# Fitting an antibody to the toxin CcdB

Let's begin on the surface our binder covers: a patch of loops, strands and a short helix on the toxin CcdB from Burkholderiaceae, with two neighbouring arginines.

Here is the target: MARFDLYDNPDDGTRRLAPYLLDVQSTHVGILPTRIVIPLRPTPDLGFSGKPSDLLPVFEINGEKHFLDTPAMSAVPLTALGRRVGSLADRRDAILAALDRIFGAY

And here is our starting antibody Fv: VH: QVQLVQSGAEVKKPGSSVKVSCKASGGTLSGSFVSWVRQAPGQGLEYLGYINVDYNAANYNEKFKGRVTITADKSTSTAYMELSSLRSEDTAVYYCARDEIGDDGDYYALDVWGQGTMVTVSS VL: DVVMTQSPLSLPVTLGQPASISCRSSQSSRNSYVEATLNWFQQRPGQSPRRLIYKDSDRSSGVPDRFSGSGSGTDFTLKISRVEAEDVGVYYCMQDSGSTFTFGQGTKLEIK

Predicted starting complex, target first:
Amino acid sequence: MARFDLYDNPDDGTRRLAPYLLDVQSTHVGILPTRIVIPLRPTPDLGFSGKPSDLLPVFEINGEKHFLDTPAMSAVPLTALGRRVGSLADRRDAILAALDRIFGAY
Amino acid sequence: QVQLVQSGAEVKKPGSSVKVSCKASGGTLSGSFVSWVRQAPGQGLEYLGYINVDYNAANYNEKFKGRVTITADKSTSTAYMELSSLRSEDTAVYYCARDEIGDDGDYYALDVWGQGTMVTVSS
Amino acid sequence: DVVMTQSPLSLPVTLGQPASISCRSSQSSRNSYVEATLNWFQQRPGQSPRRLIYKDSDRSSGVPDRFSGSGSGTDFTLKISRVEAEDVGVYYCMQDSGSTFTFGQGTKLEIK
Repeated sequence: MARFDLYDNPDDGTRRLAPYLLDVQSTHVGILPTRIVIPLRPTPDLGFSGKPSDLLPVFEINGEKHFLDTPAMSAVPLTALGRRVGSLADRRDAILAALDRIFGAY
Repeated sequence: QVQLVQSGAEVKKPGSSVKVSCKASGGTLSGSFVSWVRQAPGQGLEYLGYINVDYNAANYNEKFKGRVTITADKSTSTAYMELSSLRSEDTAVYYCARDEIGDDGDYYALDVWGQGTMVTVSS
Repeated sequence: DVVMTQSPLSLPVTLGQPASISCRSSQSSRNSYVEATLNWFQQRPGQSPRRLIYKDSDRSSGVPDRFSGSGSGTDFTLKISRVEAEDVGVYYCMQDSGSTFTFGQGTKLEIK
């Protein structure tokens, strides 16, 4: 388990609207029973369009475009994560920029 | 050392439902993903879906969505697969299988398999 | 949708000789953040499948070292360095994409 790992969303009630969860929790905090995650949601199936890309960056996952719904981050128990699908570590700069936007970093 | 023990063979009529159980012995399913895979006579393996046992939350192969329901009872270390609106082409052996939890904390697919449950659909 | 294609579908082999089974995926993971892995299963007559190889090339516990997996991208190979009588059965590749599993059609290994 590493920062920016991509997980399948195991929750039947939300997985259609957010197929993936992105782990954004720093490895520096040690082992905790929870992870801070951000849902990845399909574009344009949800009516989302024309938004600033630095707050809501877009990634193509399995051939479909998804946006990182940065304002919807939450803590989930480790056992609530689905199966690991892959990683967005190669796009860490885009993810960190989105976090900077939501938390007011300079 | 962990074994998955499945319920016995079933004979069903078209249009009915079947529910197959998969119970962990010599261990627990807590913290596990359990998958269901079927094999029609003389055919290959076909994936149905998986469940996160702790949260009773399932993900399905789109081919079976609407007909398959996968559930789990964490307290009894048992997973279930129910297939509805049965047709003759649903005749198969149904397997459950569990992920291996690696030393790195990651899951590696389908290390432990149940013995299989034959479901026969005939009129 | 991913299709896994195995070759050959039937593999008669002489005891003690090597065997090789190929598995090809219809899609590369190069333009995706998905880290799909390739797995190999053996199903002996009348038995449940048994995982031989995971993560493309890692042997499962208790699997003899005469079995080896190799490959990357879309092309993968299972090799048996010296076939034994107990190796009779059907061999399946499976891609694990995290969210779903996709099996190849199987390769039946028989002793000549």

Every structure and effect we discuss comes from comparing computed models, with nothing measured. Numbering runs sequentially along each chain, and binder residues are marked VH or VL.

At the start, target R83 forms salt bridges with VH D99 and VL D96, and rests against the rings of VH F33, VH Y50 and VL F101. CDR-H2 reaches target D8, P10 and T79 to L81, while CDR-L1 follows target R84 to S87. We compare each mutant with the reference, the best design so far.

## 1. VH N59->Q and VL G98->W

Against the target, VH N59->Q with VL G98->W makes for a far worse predicted binder. In the reference, VH N59 hydrogen-bonds to target D8, and the backbone of VL G98, in CDR-L3, to target R83. The mutant has no reliable placement. Glutamine may overshoot its partner, or tryptophan may crowd the arginine.

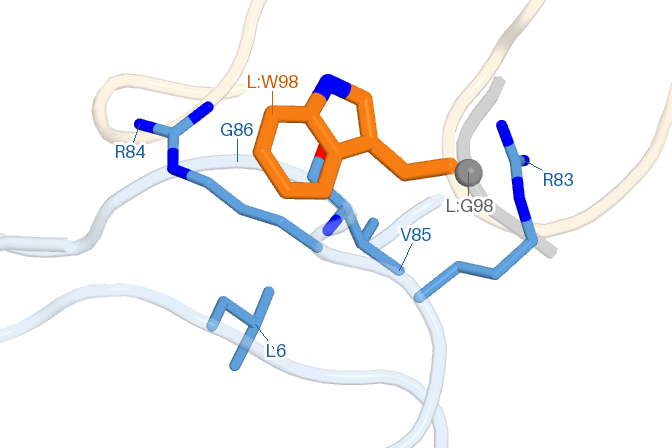
VL G98->W laid onto the reference pose near target R83 to G86, with old side chains gray, new ones orange and target residues blue. The close-ups each come from a single predicted structure, whose polar contacts are dashed; a bond that most other predictions lack is treated as absent in the text.

## 2. VH N52->L and VH D103->E

VH N52->L with VH D103->E appears to impair modelled binding severely. VH N52, in CDR-H2, hydrogen-bonds to the target backbone at T79 and L81, whereas VH D103, in CDR-H3, has no steady contact. The new contacts are uncertain, but I suspect leucine fits poorly against that backbone.

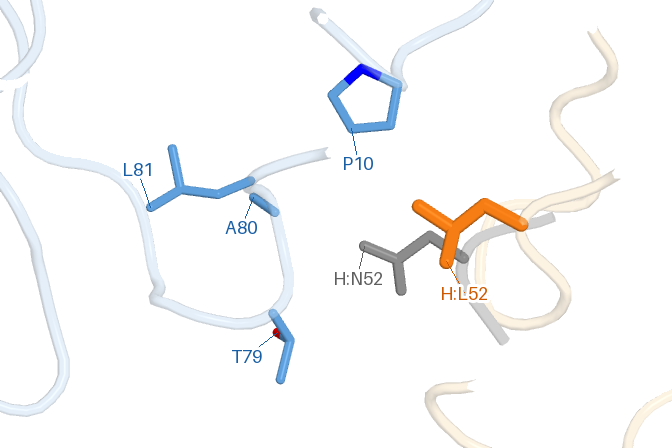
VH N52->L beside target P10, T79, A80 and L81.

## 3. VH N52->F and VL S32->H

Put VH N52->F and VL S32->H on the binder, and predicted affinity falls far below the reference. No dependable arrangement emerges. VL S32, in CDR-L1, has no stable contact to lose, so a plausible problem is a phenyl ring too bulky for the space beside target T79 and L81.

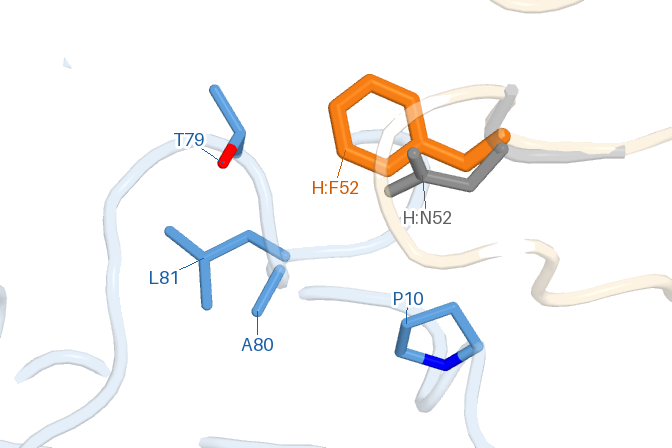
VH N52->F laid onto the reference pose near target P10 and T79 to L81.

## 4. VL E35->K and VL G98->A

The predicted effect of VL E35->K with VL G98->A on binding is a large reduction. VL E35 forms a salt bridge with target R84 and pairs its backbone with that of target V85. Lysine would bring like charges together, and alanine might distort the loop that meets target R83. Without a settled complex, both remain inferences.

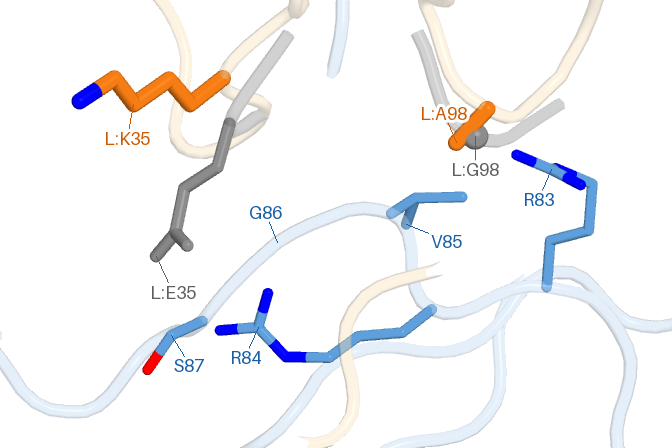
VL E35->K and VL G98->A alongside target R83 to S87.

## 5. VH F33->S and VL E35->D

Under VH F33->S and VL E35->D, interaction with the target is expected to be strongly disfavoured. VH F33, in CDR-H1, lies against target G82 and R83, a surface serine is probably too small to cover. Aspartate keeps the negative charge facing target R84. We get no trustworthy new contacts, but the missing ring is my suspect.

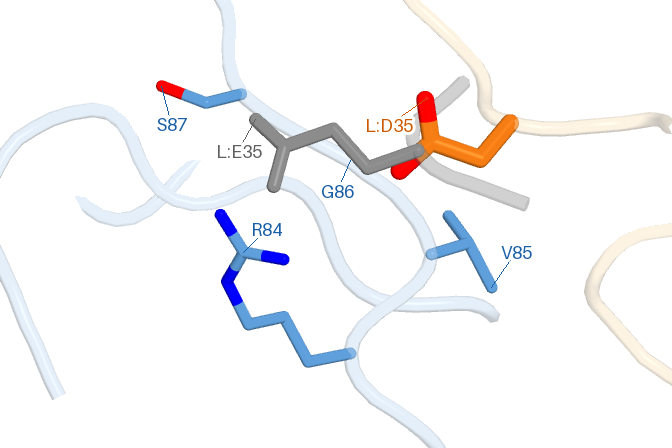
VL E35->D next to target R84 to S87.

## 6. VH Y50->N and VH A58->W

The mutant with VH Y50->N and VH A58->W may well bind far less tightly than the reference, by prediction. Both sit in CDR-H2. VH Y50 hydrogen-bonds to target D8 and leans on target R83, while VH A58 only grazes target P10, D12 and R15. The docking becomes uncertain. Asparagine probably cannot do both of tyrosine's jobs, and tryptophan may lack room.

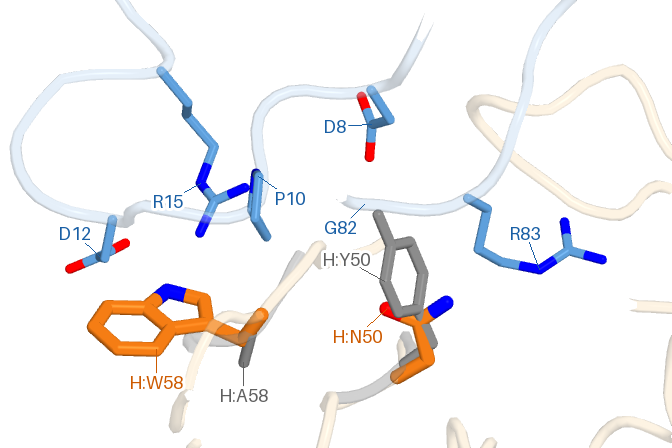
VH Y50->N and VH A58->W laid onto the reference pose among target D8, P10, R15 and R83.

## 7. VL V34->W and VL G98->S

Against the target, VL V34->W with VL G98->S makes for a much poorer binder in the model. VL V34 sits against target V85, where tryptophan may be too large, although the mutant's position is unresolved. Three replacements of VL G98 have now fared badly, each with a companion change, so a need for glycine is plausible but unproven.

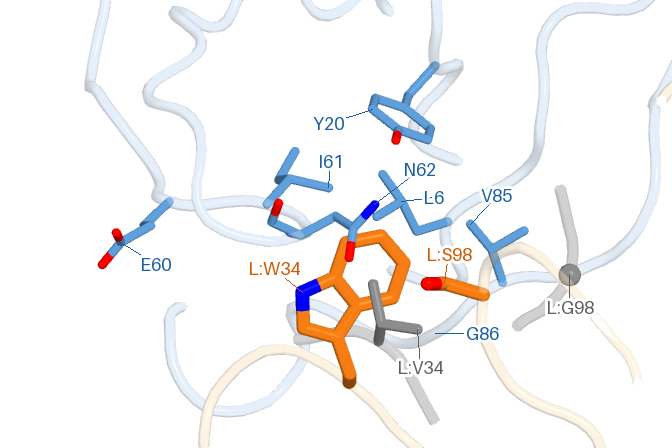
VL V34->W and VL G98->S with target E60 to N62, V85 and G86.

## 8. VH F33->S and VH D106->E

VH F33->S with VH D106->E appears to weaken predicted binding greatly, leaving no convincing complex. VH D106, in CDR-H3, only brushes target M1 and R84, and glutamate preserves its charge. Serine has now done poorly beside two different conservative changes, which suggests that the ring against target G82 and R83 matters.

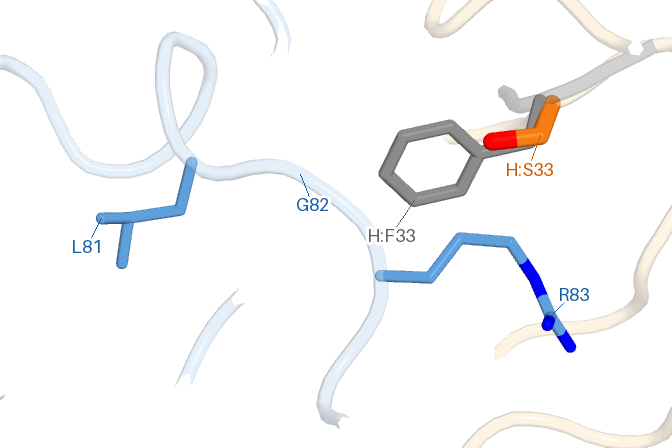
VH F33->S laid onto the reference pose by target L81, G82 and R83.

## 9. VL N31->P

Put VL N31->P on the binder, and predicted affinity rises above the reference. The asparagine skims target E60, and the proline skims target N62 instead. Elsewhere in CDR-L1, VL V34 gains contact with target N62 while VL Y33 loses target F59. Proline restricts the backbone, so it may hold this loop in a more suitable shape. This becomes our reference.

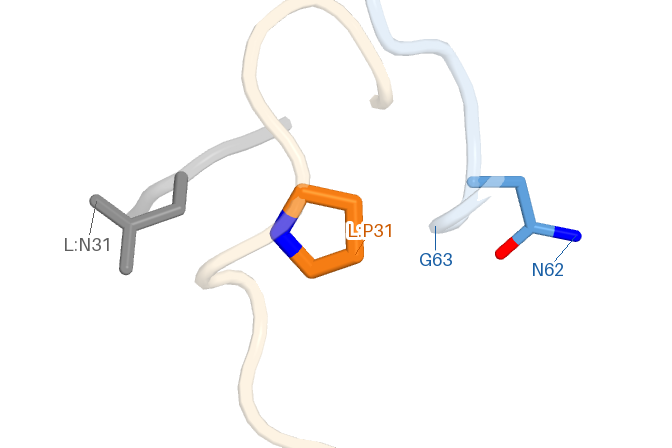
VL N31->P near target N62 and G63.

## 10. VH A109->D and VL F101->D

Judged against the new reference, the computed effect of VH A109->D with VL F101->D on binding is a steep reduction. VH A109, in CDR-H3, lightly touches target R83, and VL F101, in CDR-L3, presses against it. Acids near an arginine sound attractive, yet no clear binding mode appears. They may repel the acids already there, and a ring is lost too.

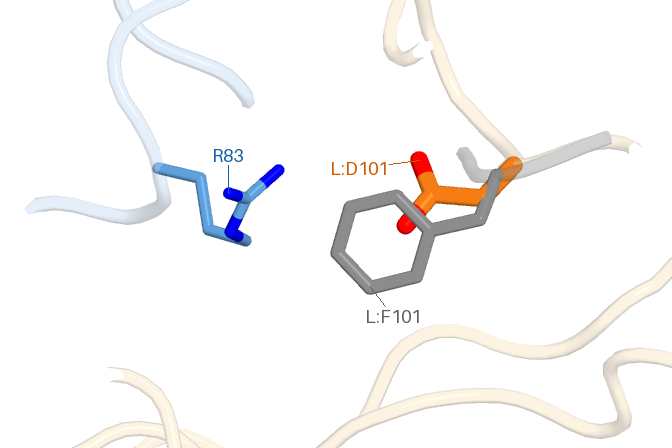
VL F101->D laid onto the reference pose beside target R83.

## 11. VH Y55->W and VH D99->E

Under VH Y55->W and VH D99->E, the interaction is predicted to be favoured. Tryptophan keeps tyrosine's contacts with target P77, T79 and A80, and hydrogen-bonds to the backbone and side chain of target T79. In CDR-H3, glutamate keeps the salt bridge to target R83, while VL S99 loses contact with target D8. Either the broader ring or the longer acid could help, and we carry both forward.

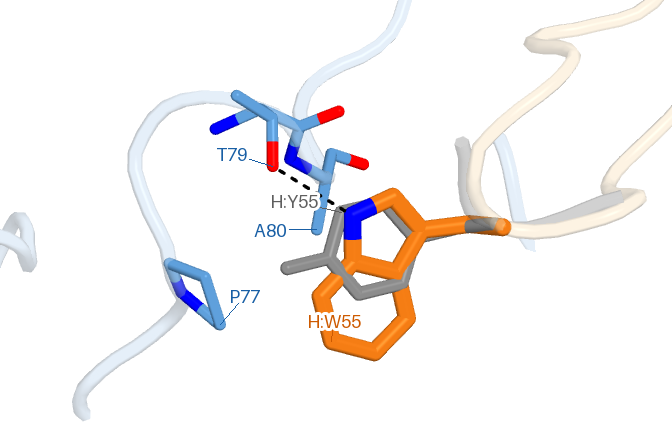
VH Y55->W against target P77, T79 and A80.

## 12. VH Y50->F and VL V34->A

The mutant with VH Y50->F and VL V34->A is predicted to bind far less tightly than the reference. VH Y50 hydrogen-bonds to target D8 and the backbone of target R83, and phenylalanine lacks the hydroxyl for that. Alanine offers less surface to target N62 and V85. The mutant cannot be placed reliably, and either loss could be responsible.

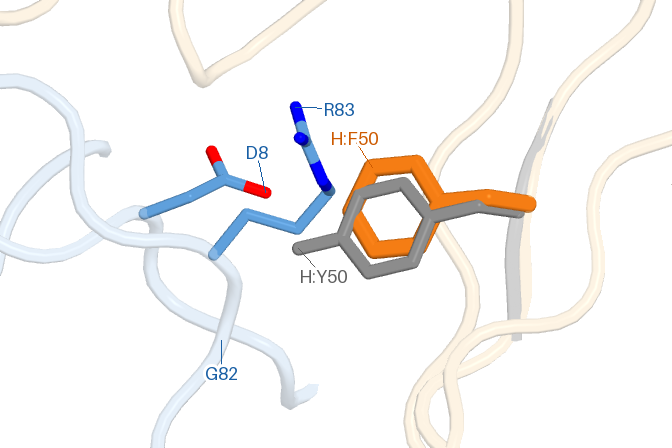
VH Y50->F laid onto the reference pose near target D8, G82 and R83.

## 13. VH N52->Y and VL S32->R

Against the target, VH N52->Y with VL S32->R makes for a far weaker predicted binder, with no well-defined orientation. Again a large side chain replaces the asparagine beside target T79 and L81, which suggests crowding. VL S32 just grazes target E60 to N62, and a long arginine there could also interfere.

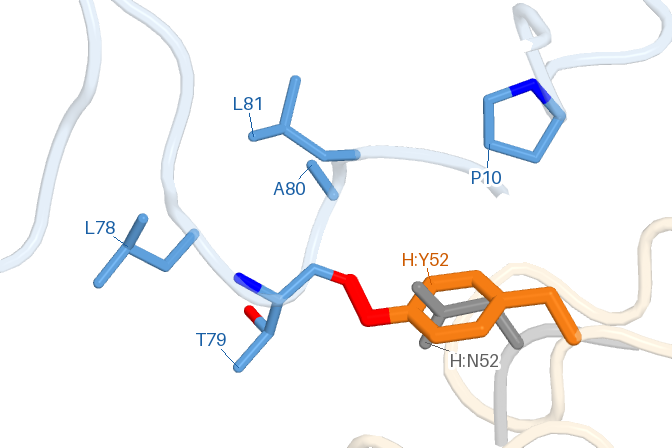
VH N52->Y beside target P10 and L78 to L81.

## 14. VH N52->V and VH A57->G

VH N52->V with VH A57->G appears to improve modelled binding. Valine trades asparagine's hydrogen bonds for packing against target P10 and A80, while glycine loosens alanine's contact with that proline. VH D54 now meets target T79, and VL S99 regains target D8. VH W55 loses target P77 and both hydrogen bonds to target T79.

So asparagine's hydrogen bonds are dispensable here. Compact valine may fit where larger residues do not, though glycine could be making room for it. We keep both changes.

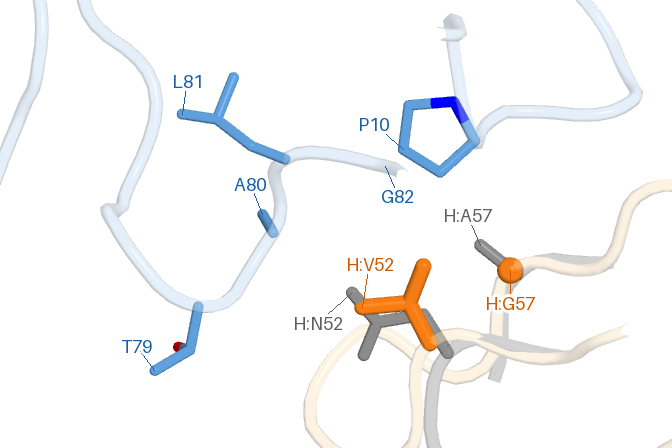
VH N52->V and VH A57->G with target P10 and T79 to G82.

## 15. VH Y50->N and VL Y33->D

Put VH Y50->N and VL Y33->D on the binder, and expected affinity drops sharply. VH Y50 links target D8 and R83. VL Y33 lies against target E60, L88 and R91, hydrogen-bonding to that arginine and, through its backbone, to target S87. Short polar residues probably cannot replace these rings, and no credible complex results.

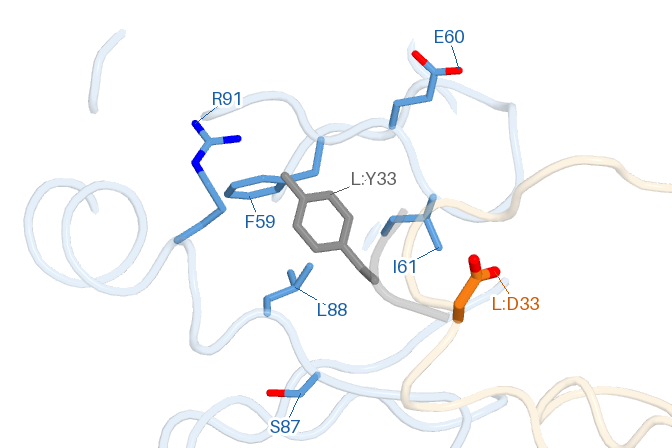
VL Y33->D laid onto the reference pose among target E60, S87, L88 and R91.

## 16. VH Y50->D and VL D96->G

The predicted effect of VH Y50->D with VL D96->G on binding is a large reduction. Target R83 would lose both a neighbouring ring and its salt bridge to CDR-L3, and the new aspartate may repel target D8. I infer this from the reference, since the mutant's geometry is uncertain.

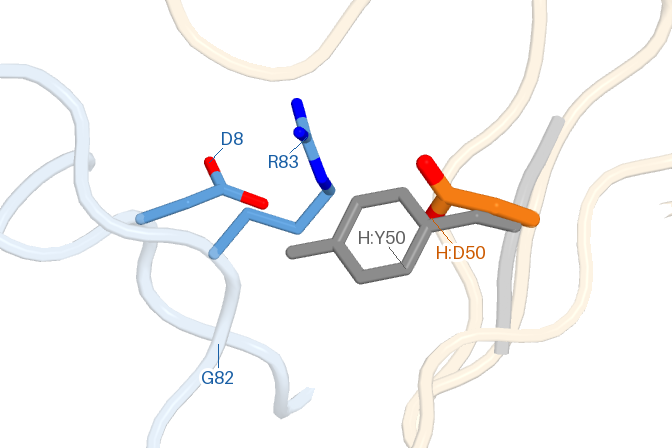
VH Y50->D laid onto the reference pose by target D8, G82 and R83.

## 17. VL V34->I and VL E35->D

Under VL V34->I and VL E35->D, the interaction is expected to be favoured. Isoleucine keeps valine's contacts with target N62 and V85. Aspartate keeps the salt bridge to target R84, the backbone bond to V85 and the contact with G86.

The differences lie elsewhere. VH V52, VH W55 and VH I101 gain contacts with target L81, D11 and T79, respectively. VH A58 loses a backbone bond to target P10, and VL S99 loses target D8. The Fv may settle differently, but the local contacts don't explain the gain. We keep both changes.

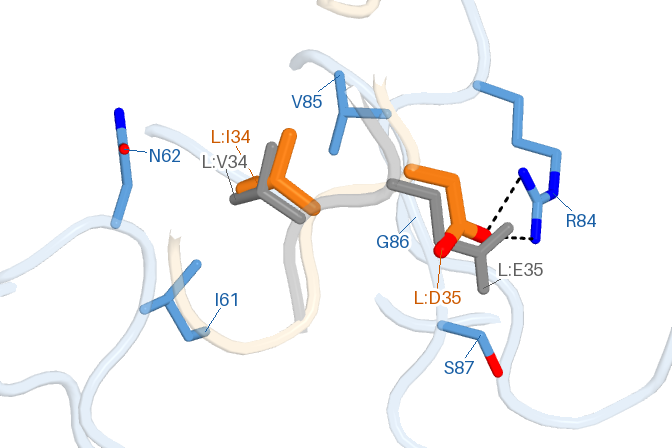
VL V34->I and VL E35->D with target I61, N62 and R84 to S87.

## What this target wants

That last mutant is our best design, predicted to bind far better than the start. It carries VH N52->V, Y55->W, A57->G and D99->E, with VL N31->P, V34->I and E35->D.

Here is its sequence: VH: QVQLVQSGAEVKKPGSSVKVSCKASGGTLSGSFVSWVRQAPGQGLEYLGYIVVDWNGANYNEKFKGRVTITADKSTSTAYMELSSLRSEDTAVYYCAREEIGDDGDYYALDVWGQGTMVTVSS VL: DVVMTQSPLSLPVTLGQPASISCRSSQSSRPSYIDATLNWFQQRPGQSPRRLIYKDSDRSSGVPDRFSGSGSGTDFTLKISRVEAEDVGVYYCMQDSGSTFTFGQGTKLEIK

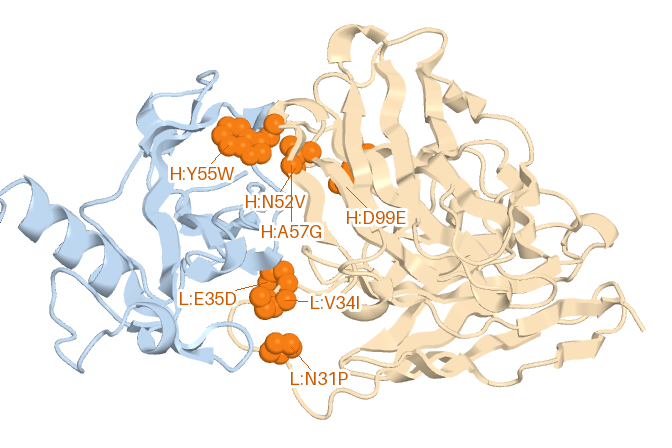
The final complex, with the target pale blue, the binder pale orange and side chains that differ from the start as orange spheres.

The predictions favour surrounding target R83 with acids at VH 99 and VL 96, and rings at VH 33, VH 50 and VL 101. Tyrosine suits VH 50, where it joins VH N59 in hydrogen-bonding to target D8. Glycine at VL 98 adds a backbone bond to the arginine.

In CDR-L1, they favour proline at VL 31, tyrosine at VL 33, a medium branched side chain at VL 34 and an acid at VL 35 facing target R84. In CDR-H2, they favour a compact residue at VH 52, with valine paired to glycine at VH 57, and a broad ring at VH 55.

Most changes come in pairs, so individual blame stays tentative. Still, the predictions argue against bulk at VH 52 or VL 34, replacing VL G98, positive charge facing target R84, and stripping away the rings around target R83.